# Side-chain swaps in an antibody Fv against ribosomal protein uL22

The starting design is an antibody Fv, with heavy and light variable domains, modelled against uL22, a protein of the bacterial large ribosomal subunit.

Target sequence: MHAEARLRFYKGSAQKVRLVADTVRGHGIPRALSVLKLTHRRCAHDLEKLVRSAVANLEQKSPGIDAGKLVLKSIWVDQGPSLKRFRAASMGRVFPRLHKYCHVTVQVAEREE

Starting design: VH: QVQLVESGGGVVQPGRSLRLSCAASGFFFSFYYMHWVRQTTGKGLEWVAIISYDGNNKYYADSVKGRLTISRDNSKNTLYLQMNSLRVEDTALYYCARTLFGNPRYGRALYIWGQGTMVTVSS VL: DIQMTQSPSTLSASVGDRVTITCRASQSISDDLAWYQQKPGKAPNLLIYKASSLFSGVPSRFSGSGSGTEFTLTISSLQPDDFATYYCQQDYDLFTFGQGTRVEIK

Structure prediction before any mutation:
Amino acid sequence: MHAEARLRFYKGSAQKVRLVADTVRGHGIPRALSVLKLTHRRCAHDLEKLVRSAVANLEQKSPGIDAGKLVLKSIWVDQGPSLKRFRAASMGRVFPRLHKYCHVTVQVAEREE
Amino acid sequence: QVQLVESGGGVVQPGRSLRLSCAASGFFFSFYYMHWVRQTTGKGLEWVAIISYDGNNKYYADSVKGRLTISRDNSKNTLYLQMNSLRVEDTALYYCARTLFGNPRYGRALYIWGQGTMVTVSS
Amino acid sequence: DIQMTQSPSTLSASVGDRVTITCRASQSISDDLAWYQQKPGKAPNLLIYKASSLFSGVPSRFSGSGSGTEFTLTISSLQPDDFATYYCQQDYDLFTFGQGTRVEIK
Repeated sequence: MHAEARLRFYKGSAQKVRLVADTVRGHGIPRALSVLKLTHRRCAHDLEKLVRSAVANLEQKSPGIDAGKLVLKSIWVDQGPSLKRFRAASMGRVFPRLHKYCHVTVQVAEREE
Repeated sequence: QVQLVESGGGVVQPGRSLRLSCAASGFFFSFYYMHWVRQTTGKGLEWVAIISYDGNNKYYADSVKGRLTISRDNSKNTLYLQMNSLRVEDTALYYCARTLFGNPRYGRALYIWGQGTMVTVSS
Repeated sequence: DIQMTQSPSTLSASVGDRVTITCRASQSISDDLAWYQQKPGKAPNLLIYKASSLFSGVPSRFSGSGSGTEFTLTISSLQPDDFATYYCQQDYDLFTFGQGTRVEIK
């Protein structure tokens, strides 16, 4: 039994988000959430919410499932668009700059044993 | 085995205080919202309080606001109810309970219950 | 505060009977309604959540229906193990239990 959750068009660099995602990939859900809560990076809170959403999706499929026995089966980050903010008629570049987006997918599953 | 065990009940006089404890085992305690629910023969089940998984949000029934305080220590897998200024009408069997879902958006039905600890307030 | 009123307060029935318990909310609670069974000396057990979703391991003779302000719990063919007290509970705005319905042997 598995479930997934996706965070599309997350405002952030895929590279930076992958650094955090890599710290939790493949771990048990209790450990993964603990690591994310203690991680001092902007995206860690958003990834924590995403992991909780994936667990919630699995709980909906199987009410009464033990969240403590779930694993973060997969977490991956896809490069999204880079939004070009200014093509104004004037020639100067102005705030804001190029904004990078990415997409994050998590899959949670029961531990295979 | 998933288990909730309440303790700390007893017989006390009106105006006194008690602290109830609920020890959790066999499940990921810090993932779930937790409740206190009490029961009397006259009123049946009465919800008392809820606390969020991280302890940051707490809500109370009107009948106990200002007198009872819910708290949790996730490092000890323990839920607490501090009961101050106790009244005779607080006499009840007190249960702790865990929600069915970790995300309250999917409903807040109560799945795991302890067996309760009795609080008797009488002179 | 949302009030939950169950009827009847006590119900006498025989094994094999179809039993219906109703729960009325003082305002709309959508489908945010759970049903519990409690036997003497035991903690309540969850039967139904979200008005109509049967919890895992609960016998299929139990069913829930309704939304808004009117809800029912139905036992299609009463069994000896079903003699107990039943509570409804809203979780739409904080939490309120109904006063309970005791199902007794006729």

Numbering is sequential along each chain and follows no antibody scheme. Every structure and binding outcome here is computed, not measured.

The Fv sits across a helical face of the target and the loop that follows it. In CDR-H1, heavy F28 and F31 cover a largely nonpolar patch around target P30, L33, V55 and A67. Heavy Y53 lies against target R52, and CDR-H3 runs from target A56 to P63, where light Y49 joins it. Heavy Y32 and the backbone of heavy G102 hydrogen-bond to target E59.

Each variant is compared with the parent, the best design so far.

## Light F to M at position 55

Q: Is this CDR-L2 swap predicted to give the target a stronger partner than the parent?

A: No, an equivalent one, so the parent stays. Light F55 only grazes target P63 and G64, and the flexible methionine finds no lasting contact. The ring seems to contribute little in this pose.

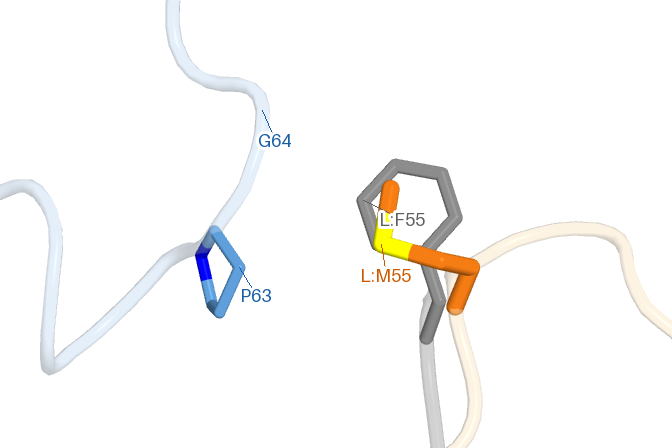
Light F to M at position 55 near target P63 and G64, with the old side chain gray, the new one orange and target residues blue. These views use one predicted model apiece and draw its polar contacts as dashes; some don't hold up in repeat predictions, and the text doesn't count them.

## Heavy F to I at position 101 and N to Q at position 103, light Y to F at position 49

Q: Where does this variant stand against the parent in predicted binding?

A: Ahead, and all three swaps carry forward. In CDR-H3, heavy F101 lies on target E59 and P63, whereas the branched isoleucine settles along the helix on A56, E59 and Q60. The longer heavy Q103 keeps target A56 and reaches R52. Framework residue light 49 loses its hydroxyl but stays on target P63.

Heavy Y32 and light S56 gain hydrogen bonds to the backbone of target A67 and P63, respectively. Heavy Y111 meets target G64, while heavy F28 leaves L33. The fit looks closer overall, but this variant cannot credit any one swap.

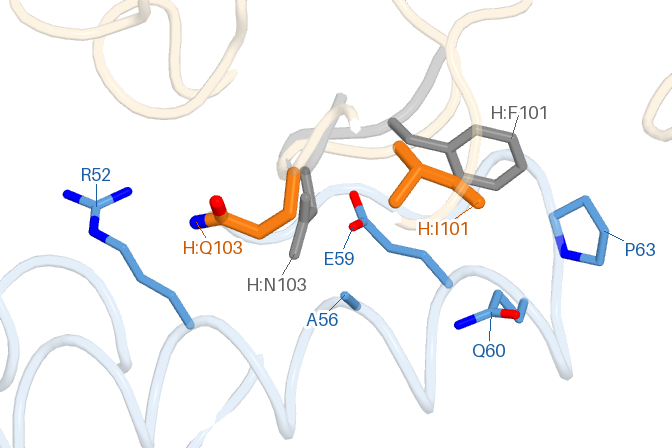
Heavy F to I at position 101 and N to Q at position 103, with target R52, A56, E59, Q60 and P63.

## Heavy L to V at position 100, I to D at position 101 and G to R at position 102

Q: Do these CDR-H3 swaps improve predicted binding?

A: No, they make it far worse and are dropped. The model cannot place the variant reliably. In the parent, heavy L100 covers target P63, I101 lies on the helix, and the G102 backbone bonds to target E59. Valine shortens the reach, aspartate puts like charge near E59, and arginine may crowd the turn. Any of these could be responsible.

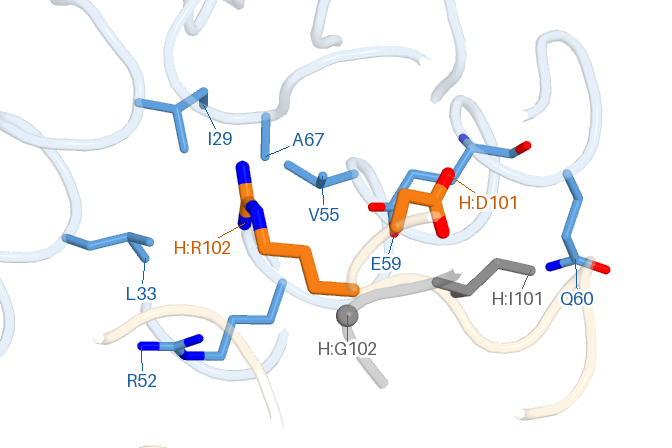
Heavy I to D at position 101 and G to R at position 102, laid onto the parent's pose, with target residues including R52, E59 and Q60.

## Heavy R to M at position 98, Y to S at position 106 and Y to L at position 111

Q: Would this variant be expected to bind less well than the parent?

A: Yes, far less well, so it is discarded. No dependable pose emerges. In the parent, heavy R98 brushes target I65, Y106 covers A56 and Q60, and Y111 rests on G64. Losing two rings and a charge may cost both contact surface and support for CDR-H3.

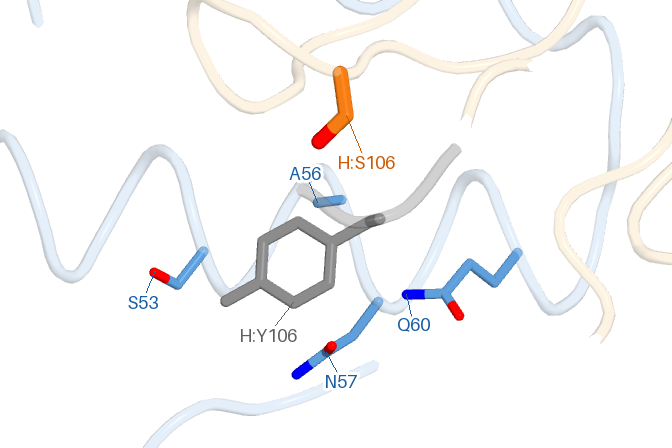
Heavy Y to S at position 106, laid onto the parent's pose, with target S53, A56, N57 and Q60.

## Heavy Y to Q at position 106

Q: What outcome would the model anticipate from this swap?

A: Essentially no change in predicted binding, and the parent stays. Glutamine gives up the ring's hold on target A56 and Q60, and heavy Q103 also leaves A56. Heavy Y32 gains a bond to the backbone of target I65, which may compensate.

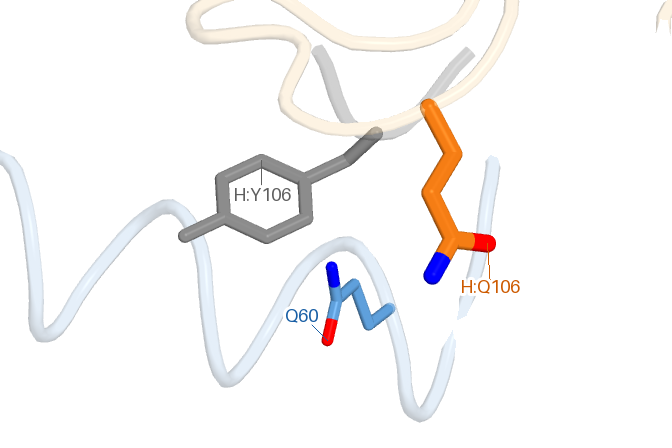
Heavy Y to Q at position 106 near target Q60, with the parent laid onto the new pose.

## Heavy G to L at position 26, F to Q at position 28 and Y to F at position 32

Q: What is the predicted effect of these CDR-H1 swaps?

A: Negative, and strongly so. The pose becomes uncertain and the variant is dropped. Heavy G26 only skims target D66, but F28 covers P30, A67 and G68, a surface that polar glutamine probably suits poorly. Phenylalanine at heavy 32 lacks the hydroxyl for bonding to target E59 and the A67 backbone. The individual costs cannot be separated.

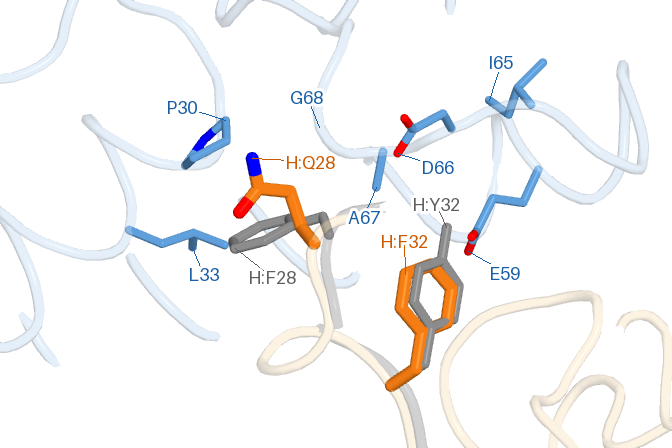
Heavy F to Q at position 28 and Y to F at position 32, laid onto the parent's pose, with target residues including P30, E59 and A67.

## Heavy I to L at position 101

Q: Does leucine here give the target a stronger predicted partner?

A: No, a weaker one, so isoleucine stays. Heavy I101 fits against target A56, E59 and Q60, while the leucine variant has no trustworthy pose. The two are equal in size but branch at different carbons, suggesting that shape matters beyond hydrophobicity.

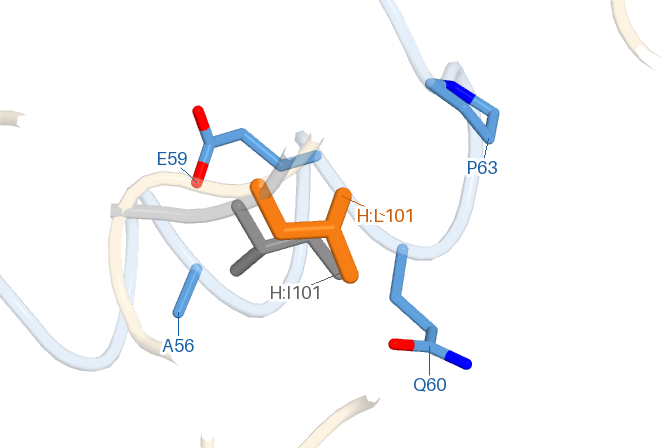
Heavy I to L at position 101, with target A56, E59, Q60 and P63.

## Heavy F to N at position 28

Q: Where does this variant stand relative to the parent?

A: Far behind in predicted binding, and it is set aside. The ring's packing on target P30, A67 and G68 gives way to an uncertain pose. A small polar amide probably cannot cover this patch, in keeping with the earlier variant containing glutamine here.

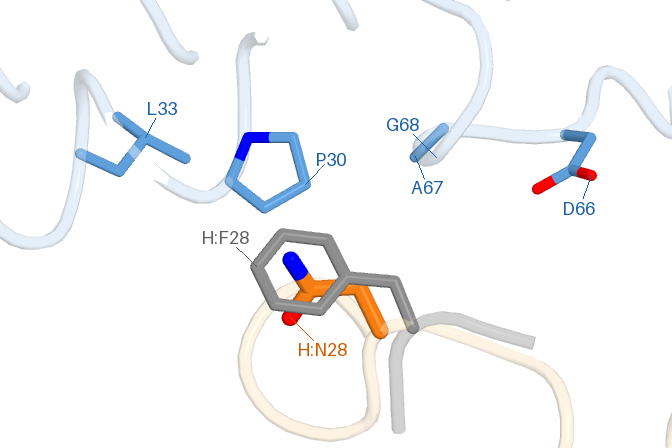
Heavy F to N at position 28, with target P30, L33, D66, A67 and G68.

## Heavy L to F at position 100

Q: Does this swap improve predicted binding?

A: No, it makes it far worse, and leucine stays. Heavy L100 rests on target P63, but with phenylalanine the complex cannot be modelled with confidence. Rings can pack well on proline, yet this one may be too bulky or rigid for the space.

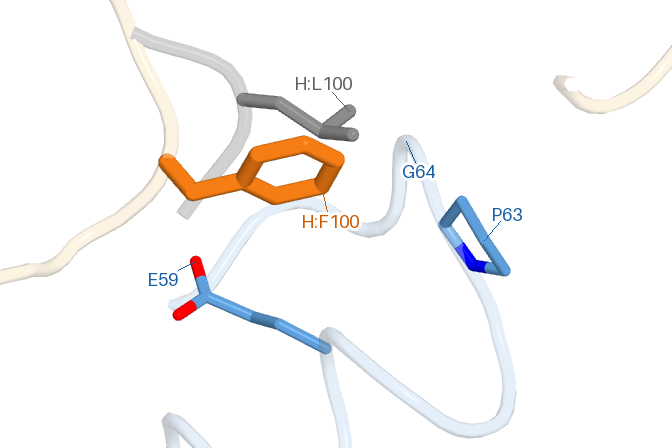
Heavy L to F at position 100, laid onto the parent's pose, with target E59, P63 and G64.

## Light F to M at position 55

Q: On the present parent, would this swap be expected to weaken binding?

A: No, it is predicted to bind better and becomes the parent. Light F55 now presses on target P63 and G64. Methionine keeps P63 alone, and heavy F28 regains target L33. A flexible side chain may let the interface settle more comfortably. The same swap was neutral earlier, so its value appears to depend on its surroundings.

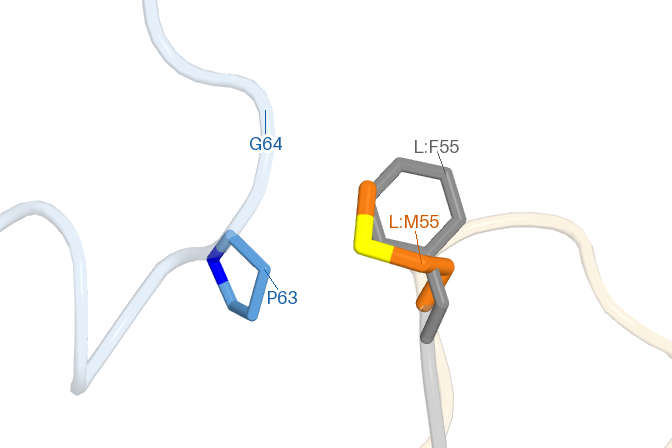
Light F to M at position 55, with target P63 and G64.

## Heavy F to W at position 28, L to W at position 100 and G to D at position 102

Q: What would the model anticipate from these swaps?

A: A steep decline in predicted binding, so none is kept. No reliable pose is found. The tryptophans may overfill the places where heavy F28 meets the target's P30 patch and L100 meets P63. Aspartate brings negative charge to where the heavy G102 backbone bonds to target E59. Which matters most is unresolved.

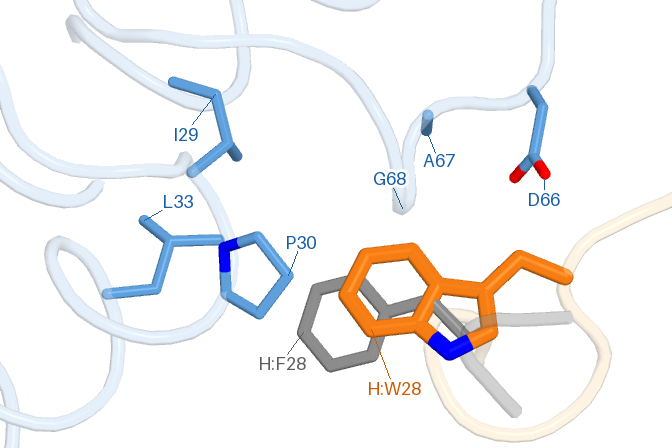
Heavy F to W at position 28, with target I29, P30, L33, D66, A67 and G68.

## Heavy I to F at position 101

Q: What is the predicted effect of restoring the starting residue?

A: Negative, so isoleucine remains. The ring keeps target E59 but trades A56 for P63. Heavy Y32 stops packing on target A67, heavy Q103 leaves R52, and light M55 leaves P63. The larger side chain seems to unsettle its neighbors, suggesting that isoleucine contributed to the earlier three-swap gain.

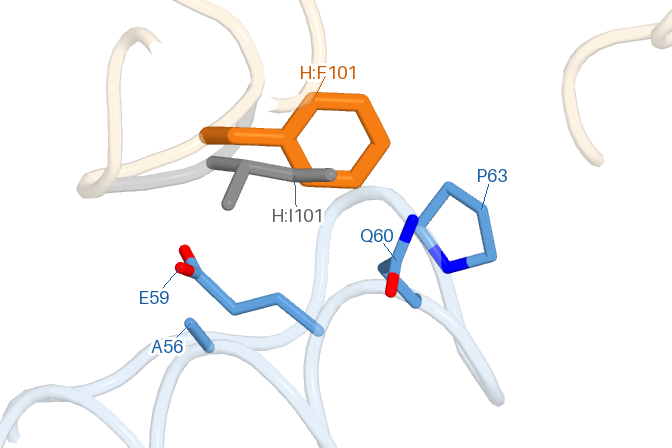
Heavy I to F at position 101, with target A56, E59, Q60 and P63.

## Heavy Q to I at position 103

Q: Is this swap predicted to make a stronger partner for the target?

A: No, an equivalent one, and glutamine stays. Isoleucine keeps target R52 and A56 and adds S53. The position seems to accept polar or nonpolar side chains that reach the helix, and the added contact brings no evident benefit.

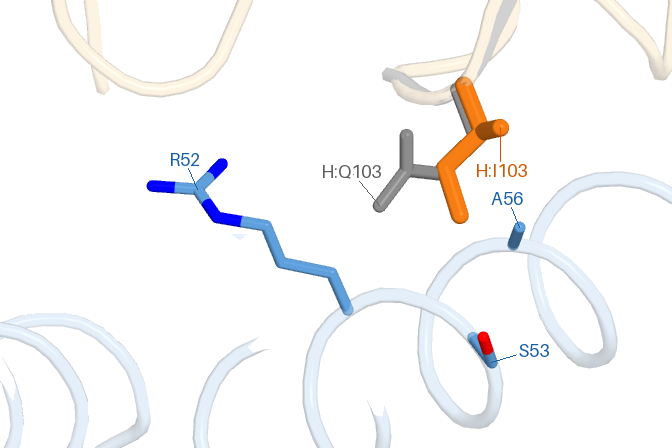
Heavy Q to I at position 103, with target R52, S53 and A56.

## Heavy G to L at position 26

Q: With this swap alone, where does the variant stand in predicted binding?

A: Ahead of the parent, which it replaces. Both residues merely skim target D66, so contacts do not explain the gain. Replacing glycine might steady CDR-H1. The earlier loss involving this swap more likely came from heavy positions 28 or 32.

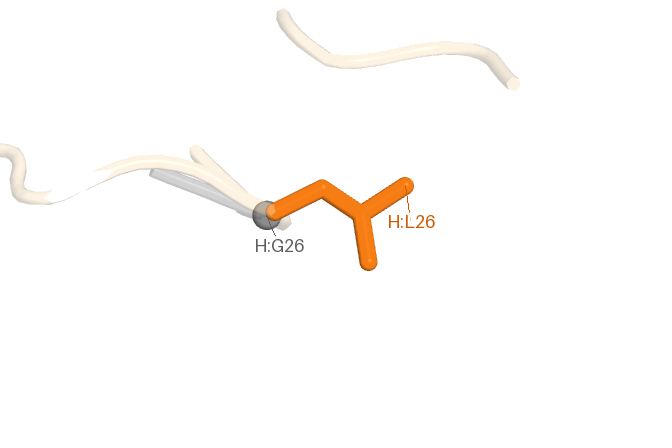
Heavy G to L at position 26, with no target residue close enough to draw.

## Heavy Y to S at position 106

Q: Does this swap by itself improve predicted binding?

A: No, it makes it worse, and tyrosine stays. Serine loses target A56 and Q60. Heavy Q103 gains a backbone bond to target E59, but heavy Y32 loses its bond there, heavy I101 leaves A56, and light M55 leaves P63. Since glutamine was tolerated in an earlier parent, the position may need some length more than a ring.

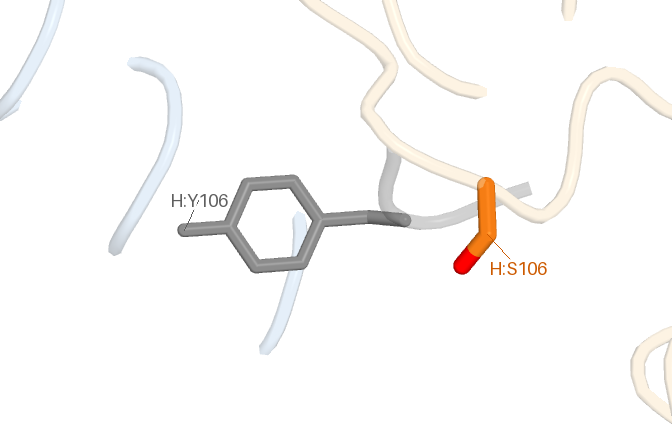
Heavy Y to S at position 106, with the parent laid onto the new pose and no target residue close enough to draw.

## Light L to G at position 94

Q: Would this CDR-L3 variant be expected to bind less well?

A: No, better, and the swap is kept. Neither residue holds a consistent contact with the target, although heavy Y32 gains a bond to the backbone of target I65. The effect is presumably indirect, perhaps through how the loops sit together.

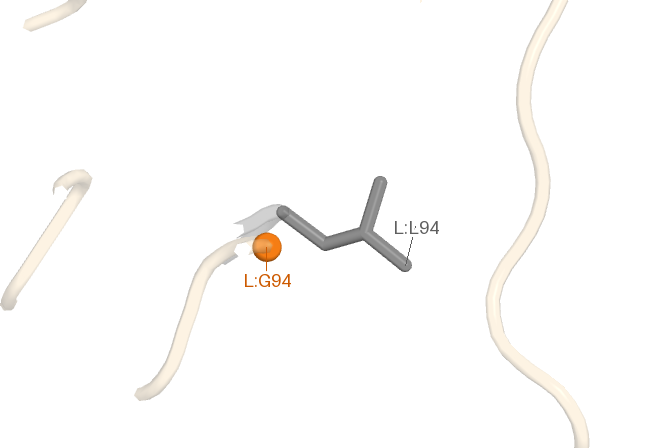
Light L to G at position 94, with no target residue close enough to draw.

## The resulting design

This last variant is the best overall, with a confidently modelled interface and far better predicted binding than the start. It carries heavy L26, I101 and Q103 and light F49, M55 and G94.

Final design: VH: QVQLVESGGGVVQPGRSLRLSCAASLFFFSFYYMHWVRQTTGKGLEWVAIISYDGNNKYYADSVKGRLTISRDNSKNTLYLQMNSLRVEDTALYYCARTLIGQPRYGRALYIWGQGTMVTVSS VL: DIQMTQSPSTLSASVGDRVTITCRASQSISDDLAWYQQKPGKAPNLLIFKASSLMSGVPSRFSGSGSGTEFTLTISSLQPDDFATYYCQQDYDGFTFGQGTRVEIK

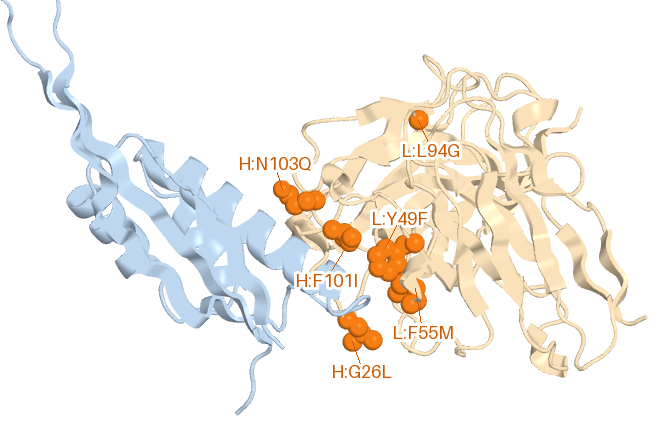
The whole final complex, with the target pale blue, the binder pale orange and side chains that differ from the start as orange spheres.

## What this target wants from a binder

The predictions favor nonpolar cover on the target's P30, L33 and A67 patch, supplied by phenylalanines at heavy 28 and 31. Along the helix, they favor isoleucine at heavy 101 over leucine or phenylalanine, glutamine or isoleucine at 103, and a side chain longer than serine at 106.

Target P63 suits leucine at heavy 100, flanked by light F49 and M55. Target E59 takes hydrogen bonds from heavy Y32 and the G102 backbone, and Y32 also ties into the target's loop. Those two heavy residues were changed only alongside others, so their individual importance is inferred. Heavy L26 and light G94 help in the predictions without clear direct contact.

The predictions argue against a small polar residue at heavy 28, an aromatic ring at heavy 100 and, less certainly, charged side chains at heavy 101 and 102 beside target E59.